# Minibinder mutations at the surface of an archaeal PC4-domain protein

The binder covers a long helical stretch of its target, together with the neighbouring strands and a loop. This surface mixes aliphatic and aromatic side chains with polar and charged ones. The target is the transcriptional coactivator p15 (PC4) C-terminal domain-containing protein from a Candidatus Woesearchaeota archaeon, and the binder is a 94-residue miniprotein. All structures and outcomes are computed, and none is confirmed by experiment.

Target sequence: MTQENTNNGGMPEKKFSTGVIQATVWKNKGQSKDGQETEFRTISLQRRYTDKSGEWKSTNSMRINDLPKAALVLHKAYEYVVLKDIEQQEATAM

Starting binder: SDDDDEEYYTITTIIKELGNLKNGEPAYEMSIELKDVKTGNTITISKKVGRDGWKDIMKEFAKEIIEELKDSDEDDDDAKRAIKQLKKLIKELS

Modelled complex:
């Protein structure tokens, strides 16, 4: 498990990729104004590329041609979060 | 290098789960930020949406990317291709 400095204490829950463009859904913990522990999700986007020596690297910057792919994987990540939440609520409605 | 002449973007997104997954009521607060790295110009979409409303924020985001591409590189073949792909995504979400 590898965590970049993009999410506070979170763990990767799900990834969506198209080519070198990746969306990662993170599950994070936080506190409300009242100090109660809460959970929330964030989504990070990364582009994978190779440097001059052939090593794979990640960046959070996108070129023009990356933007449709970023929107596509982002939409899948939103869908996942919503469907996961519905699934969890239905399981507890017994 | 050639990277100094190219336009790069970052996309930041957050989903806050509001805990109310009833039809017609807001269930999420969703935000997406598109930032042009070179200029610092920033477009932010933030909405409280119901269970099915995540498609609307994604359509708005795709439309904002299209407008950014038209303003920055309207004659660029890469921008034209990206716009076509984003219009396809908007159709699929509609």

At the outset, the binder's first strand pairs with the target backbone, while its second strand and both helices lie against the helical stretch. Each design is built on and compared with the baseline, the best design up to that point. Mutations are always in the binder, and target residues are identified as such.

## 1. Asp3→Asn and Arg81→Phe

Predicted affinity for the Asp3→Asn, Arg81→Phe variant stays about the same, so the starting design remains the baseline. Loop position 3 makes no lasting contact in either form. In the second helix, Phe81 only grazes target Asn65, giving up the arginine's hydrogen bond at little apparent cost.

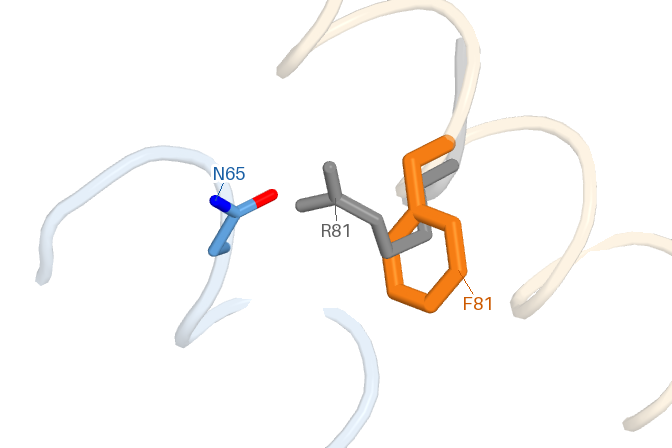
Arg81→Phe beside target Asn65, with the old side chain gray, the new one orange and the target blue. In every panel, a dashed line is a polar contact in that particular model; the text counts only contacts that most of the models share.

## 2. Ile57→Leu, Phe61→Arg and Leu86→Phe

Carrying Ile57→Leu, Phe61→Arg and Leu86→Phe, the binder is predicted to bind far worse, and the mutations are dropped. The original helix residues rest on target Tyr78, Leu74 and Pro68, respectively, but the variant cannot be placed reliably. A charge at the hydrophobic position 61 is a plausible cause, although it is not tested alone.

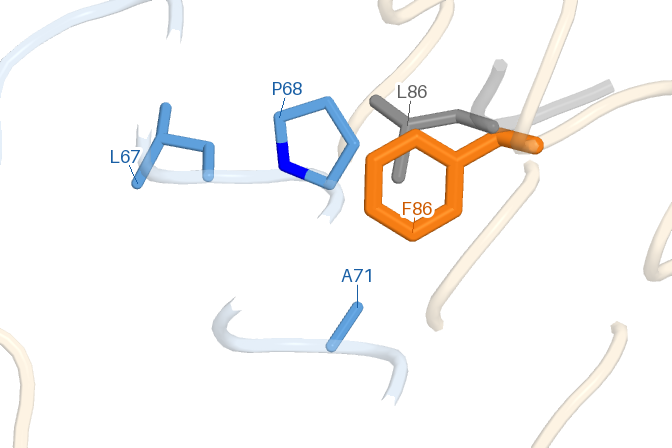
Leu86→Phe near target Leu67, Pro68 and Ala71, with the variant overlaid on the earlier pose.

## 3. Arg51→Gln

The Arg51→Gln variant probably binds about as strongly in the model and is not retained. The loop arginine skims target Val82 and Ile86, whereas glutamine settles against Ile86. The positive charge seems to add little beside these nonpolar residues.

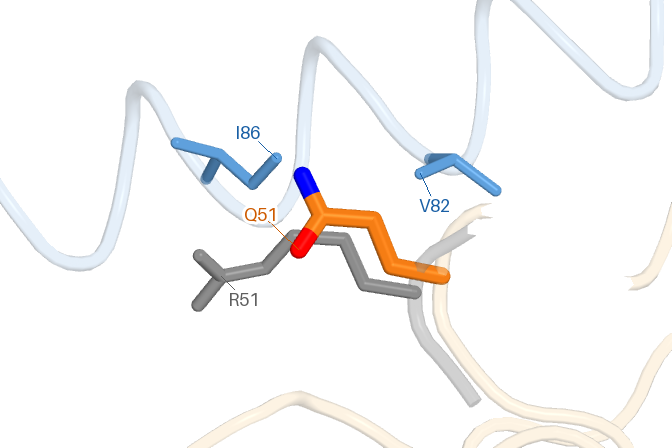
Arg51→Gln next to target Val82 and Ile86.

## 4. Ile14→Ser

The modelled interface after Ile14→Ser is plausibly more stable, and this design becomes the baseline. Both residues at this first-strand position only brush target Tyr78. Elsewhere, Glu17 loses its salt bridge to target Arg41, and Phe61 and Asp73 lose packing against target Leu74 and Ile64. The contacts do not explain the gain.

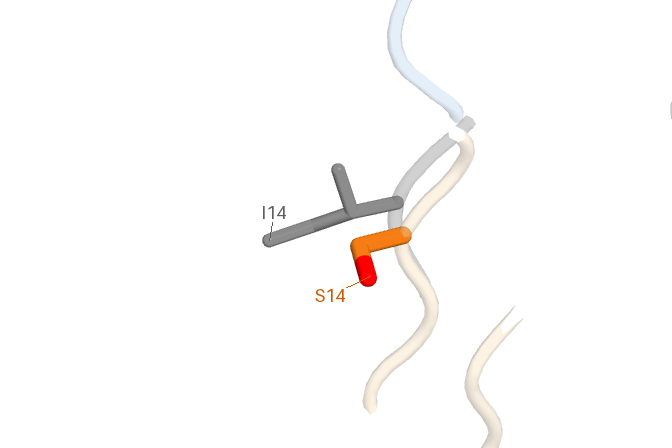
Ile14→Ser, with no target residue near enough to be drawn.

## 5. Glu7→His and Trp54→Val

Predicted affinity for the Glu7→His, Trp54→Val variant goes up, making it the new baseline. Loop residue Glu7 has no stable partner, whereas His7 lies against target Ile64. In the first helix, Trp54 spans target His75, Tyr78, Glu79 and Val82, while valine keeps only Tyr78. Phe61 also gains target Ala71. The new loop contact or a closer fit of the helix could be responsible.

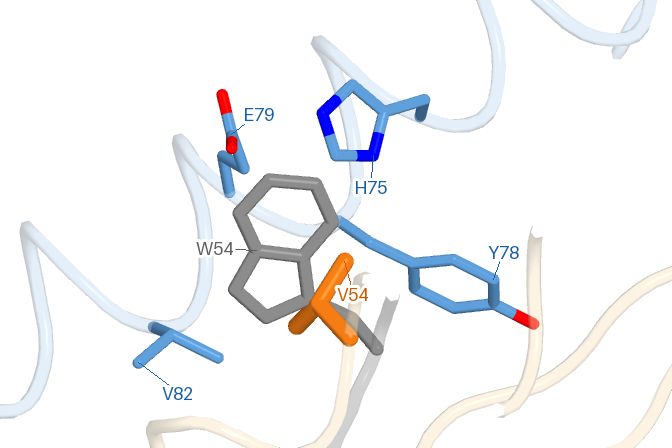
Trp54→Val facing target His75, Tyr78, Glu79 and Val82.

## 6. Arg51→Met

With Arg51→Met, the binder is expected to bind much like the baseline, which stands. Arginine and methionine both lean on target Ile86. As with glutamine, a flexible chain appears sufficient here, charged or not.

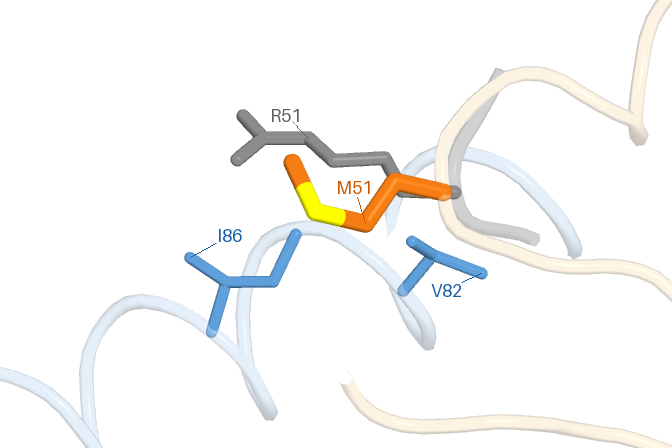
Arg51→Met near target Val82 and Ile86.

## 7. Thr13→Ser, Ser14→Thr and Val54→Arg

The Thr13→Ser, Ser14→Thr, Val54→Arg variant is predicted to bind less strongly and is discarded. Ser13 keeps the hydrogen bond to target Tyr78 and forms a backbone bond with target Ile43, but loses target Leu74. Thr14 meets target Phe40 and lacks the backbone bond to Tyr78 that Ser14 makes in the baseline. Arg54 extends to target Glu79 and Val82. The added contacts may reflect a shifted strand that fits less well, but no single mutation can be blamed.

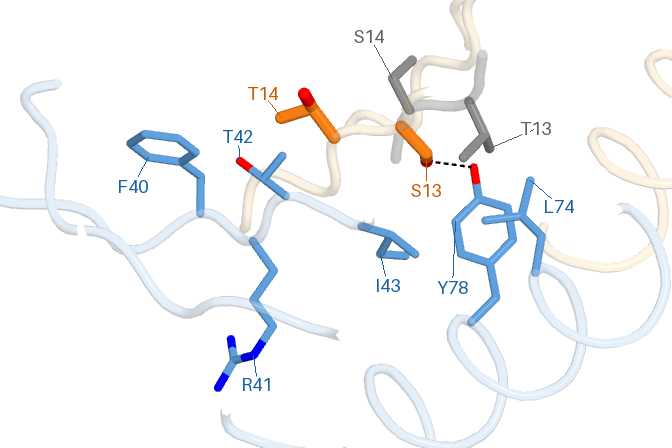
Thr13→Ser and Ser14→Thr near target Phe40, Ile43, Leu74 and Tyr78.

## 8. Tyr9→Phe and Val37→Glu

After Tyr9→Phe and Val37→Glu, the computed interface is about as stable as before, and the baseline is unchanged. Phe9 preserves the first strand's backbone bond with target Met62 and its packing on target Leu67, and adds target Ile64. The hydroxyl seems unnecessary on this hydrophobic patch. Loop position 37 has no steady contact either way.

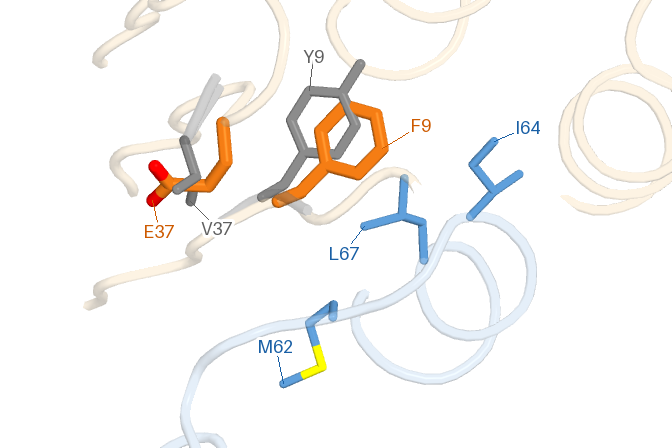
Tyr9→Phe and Val37→Glu, shown with target Met62, Ile64 and Leu67.

## 9. Tyr28→Asn and Arg81→Gln

Predicted affinity with Tyr28→Asn and Arg81→Gln is essentially level, so neither is kept. In the second strand, Asn28 still hydrogen-bonds to target Asp85 but loses the ring's packing on that residue and target Val82. New contacts may compensate: Pro26 reaches target Asp85 and Ile86, and the Gly24 backbone bonds to target Gln89. Position 81 remains at the fringe of target Asn65.

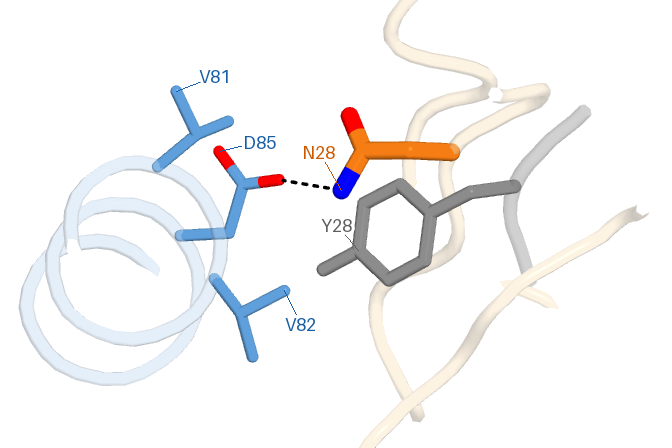
Tyr28→Asn beside target Val81, Val82 and Asp85.

## 10. Tyr9→Val, Met58→Asp and Leu89→Tyr

Carrying Tyr9→Val, Met58→Asp and Leu89→Tyr, the binder is predicted to bind far worse, and the design is set aside. No dependable binding pose emerges. In the baseline, Tyr9 covers target Leu67, Leu89 meets target Ala71, and Met58 reaches from the first helix to target Ala71, Leu74, His75 and Tyr78. Burying a carboxylate there is likely costly, though the smaller Val9 or bulkier Tyr89 may contribute.

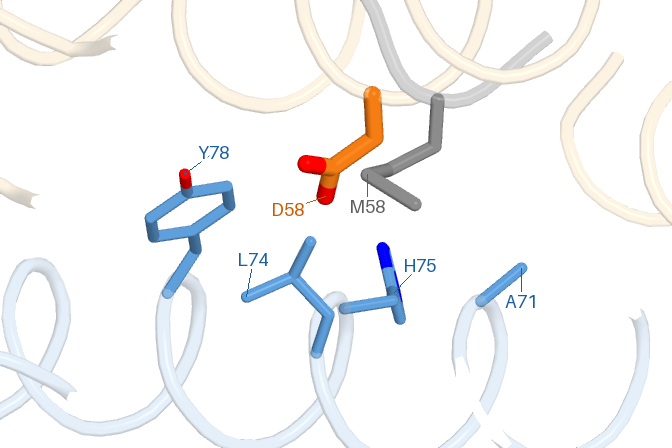
Met58→Asp facing target Ala71, Leu74, His75 and Tyr78.

## 11. Leu86→Asn

The Leu86→Asn variant probably matches the baseline in predicted binding and does not replace it. Both side chains sit against target Pro68, although Asp73 loses target Ile64. This second-helix position apparently accepts a polar residue of similar size.

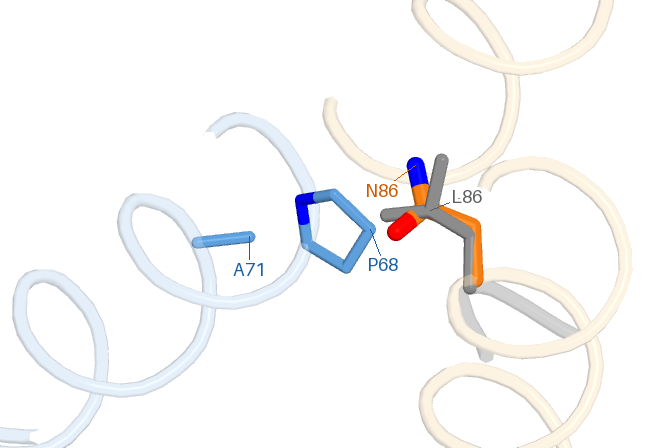
Leu86→Asn near target Pro68 and Ala71.

## 12. Ser14→Gly, Asn20→Leu and Leu86→Val

With Ser14→Gly, Asn20→Leu and Leu86→Val, the modelled interface is plausibly as stable as before, and the baseline holds. Gly14 retains the bond to target Tyr78, which uses the backbone and needs no serine hydroxyl. Position 20 in the first strand still just grazes target Gln89, and Val86 stays on target Pro68.

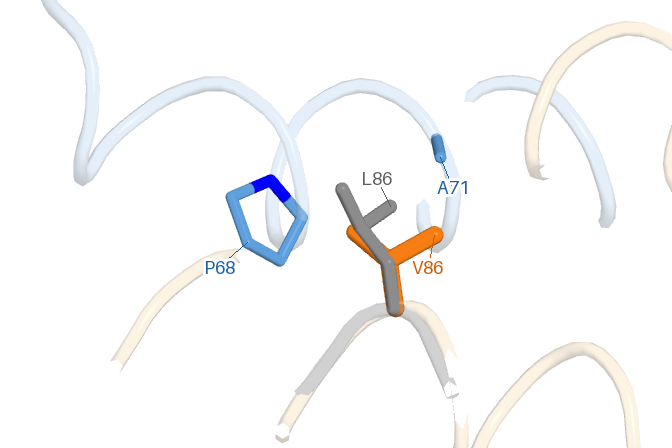
Leu86→Val near target Pro68 and Ala71.

## 13. Asn20→Met, Tyr28→Trp and Ala82→Ser

Predicted affinity for the Asn20→Met, Tyr28→Trp, Ala82→Ser variant rises, and it becomes the baseline. Met20 remains marginal at target Gln89. Trp28 keeps the packing on target Val82 and Asp85 and the hydrogen bond to Asp85, while its larger ring reaches target Ile86. In the second helix, Ser82 stays against target Pro68 and adds hydrogen bonds to target Asn65 and the backbone of target Ile64. Glu17 also bonds to target Gln89. The gain cannot be assigned to one mutation.

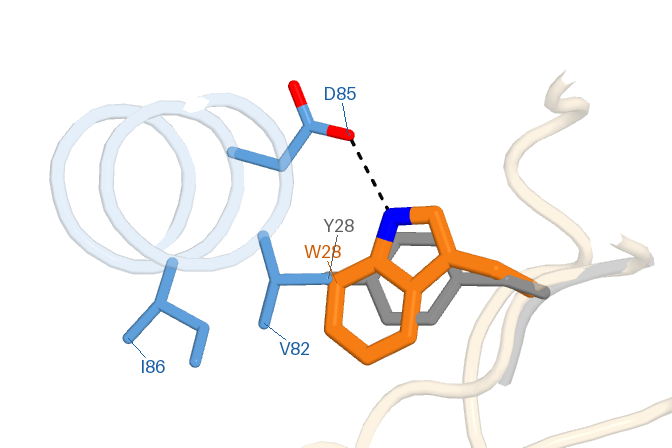
Tyr28→Trp against target Val82, Asp85 and Ile86.

## 14. Arg81→Leu

Bearing Arg81→Leu, the binder is expected to perform like the baseline, and the mutation is left out. The arginine's faint contact with target Asn65 disappears. Together with the phenylalanine and glutamine designs, this suggests that position 81 contributes little.

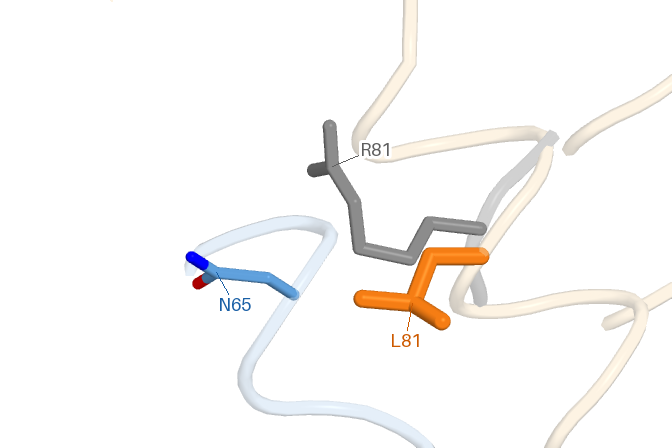
Arg81→Leu near target Asn65.

## 15. Glu6→Ile, Ser14→Arg and Lys55→Tyr

The Glu6→Ile, Ser14→Arg, Lys55→Tyr variant probably binds less strongly in the model and is not adopted. Ile6 largely withdraws from target Arg63, where the loop glutamate offers a complementary charge. Arg14 loses the backbone bond to target Tyr78. In the first helix, Tyr55 firms up lysine's slight contact with target His75 and hydrogen-bonds to target Glu79. The losses may outweigh these additions, but the three effects are not separated.

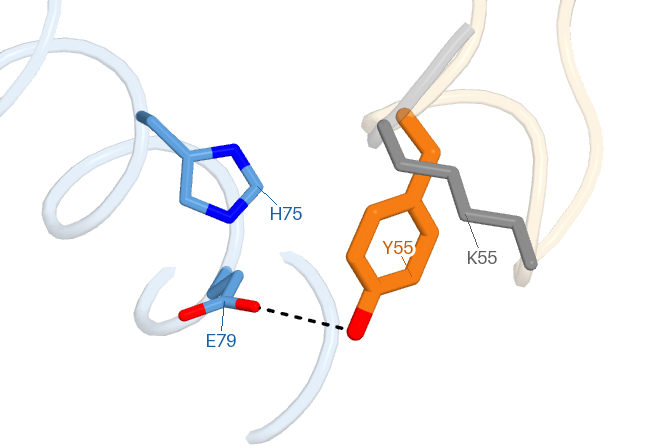
Lys55→Tyr beside target His75 and Glu79.

## 16. Ser82→Val

The computed interface after Ser82→Val is about equally stable, so serine stays. Valine gives up the hydrogen bonds to target Ile64 and Asn65 and packs against target Ile64 and Pro68, while Arg81 bonds to Asn65. The serine's bonds therefore seem replaceable, which cautions against crediting them for the gain in design 13.

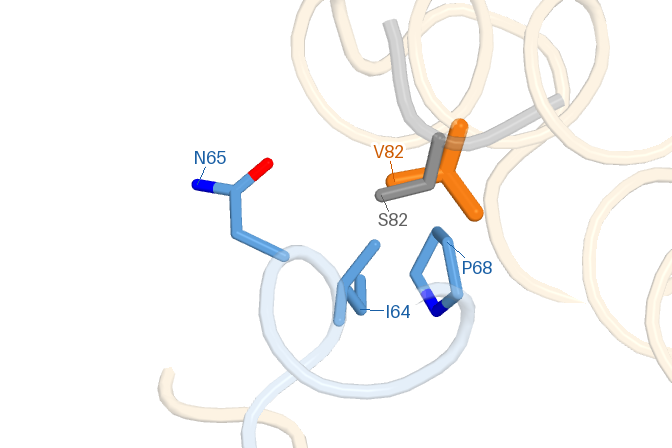
Ser82→Val near target Ile64, Asn65 and Pro68.

## 17. Met30→Trp, Asp73→Val and Asp78→Trp

Predicted affinity for the Met30→Trp, Asp73→Val, Asp78→Trp variant falls, and the baseline is retained. In the second strand, Trp30 adds target Val82 to the existing contact with target Tyr78. Loop residue Val73 stays on target Ile64. In the second helix, Trp78 keeps the packing on target Ile64 and Asn65 but loses the hydrogen bond to Asn65. His7 also leaves Ile64, and Ser14 loses its bond to target Tyr78, suggesting that the added bulk displaces existing contacts.

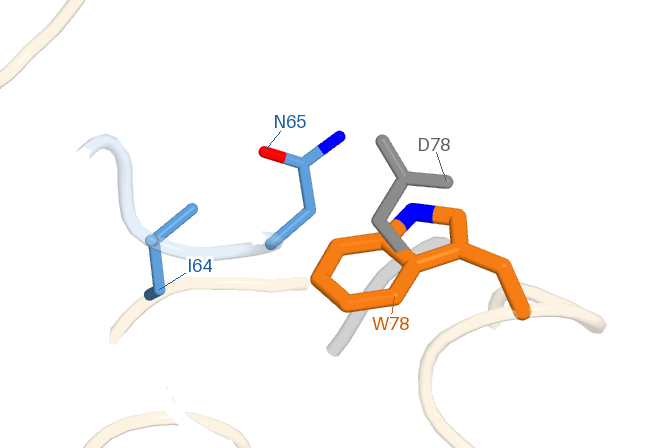
Asp78→Trp beside target Ile64 and Asn65, with the old binder overlaid on the new pose.

## 18. Ile15→Val, Glu17→Arg and Leu93→Val

Carrying Ile15→Val, Glu17→Arg and Leu93→Val, the binder is predicted to bind much as before, and the mutations are not kept. In the first strand, Val15 holds target Tyr78 and Val81 and adds target Ile43. Arg17 keeps the bond to target Gln89 and removes the like-charge pairing with target Asp85, but also loses the packing there. Val93 still meets target His75.

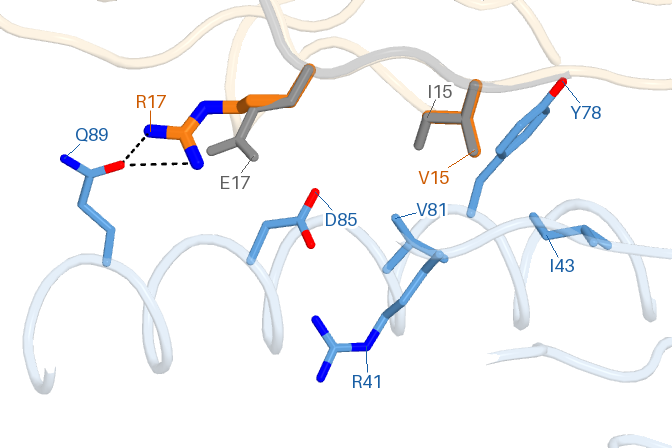
Ile15→Val and Glu17→Arg near target Ile43, Tyr78, Val81, Asp85 and Gln89.

## What the target favors

Design 13 is the best overall, with a confidently modelled interface and far better predicted binding than the start. It carries Glu7→His, Ile14→Ser, Asn20→Met, Tyr28→Trp, Trp54→Val and Ala82→Ser.

Final binder: SDDDDEHYYTITTSIKELGMLKNGEPAWEMSIELKDVKTGNTITISKKVGRDGVKDIMKEFAKEIIEELKDSDEDDDDAKRSIKQLKKLIKELS

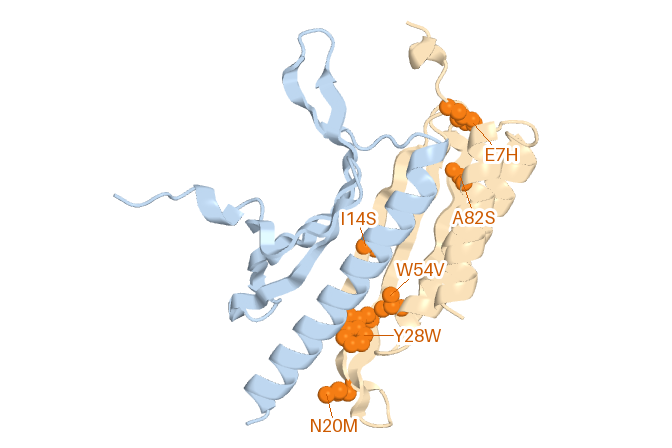
The final complex, with the target pale blue, the binder pale orange and the side chains that differ from the start as orange spheres.

The predictions favor nonpolar cover over target Leu67, Ala71, Leu74 and Tyr78, supplied by binder Ile32, Met58, Phe61 and Ile65. Target Tyr78 is the hub, also forming hydrogen bonds with binder Thr13 and the backbones of Ser14 and Ser31. Position 14 does best with serine or glycine, and valine suffices at 54.

At one end of the site, the predictions favor an aromatic residue at binder position 9, whose backbone pairs with target Met62, along with His7 against target Ile64 and Glu6 beside target Arg63. At the other end, every residue tried at position 28 hydrogen-bonds to target Asp85, and tryptophan also covers target Val82 and Ile86. Binder positions 51 and 81 are permissive, and 82 and 86 accept modestly sized polar or nonpolar residues.

Designs fare worst when they include a charge at binder position 58 or 61, and they also decline with tryptophans at 30 and 78 or with threonine or arginine at 14. These warnings all come from combined mutations, so the individual causes remain inferences.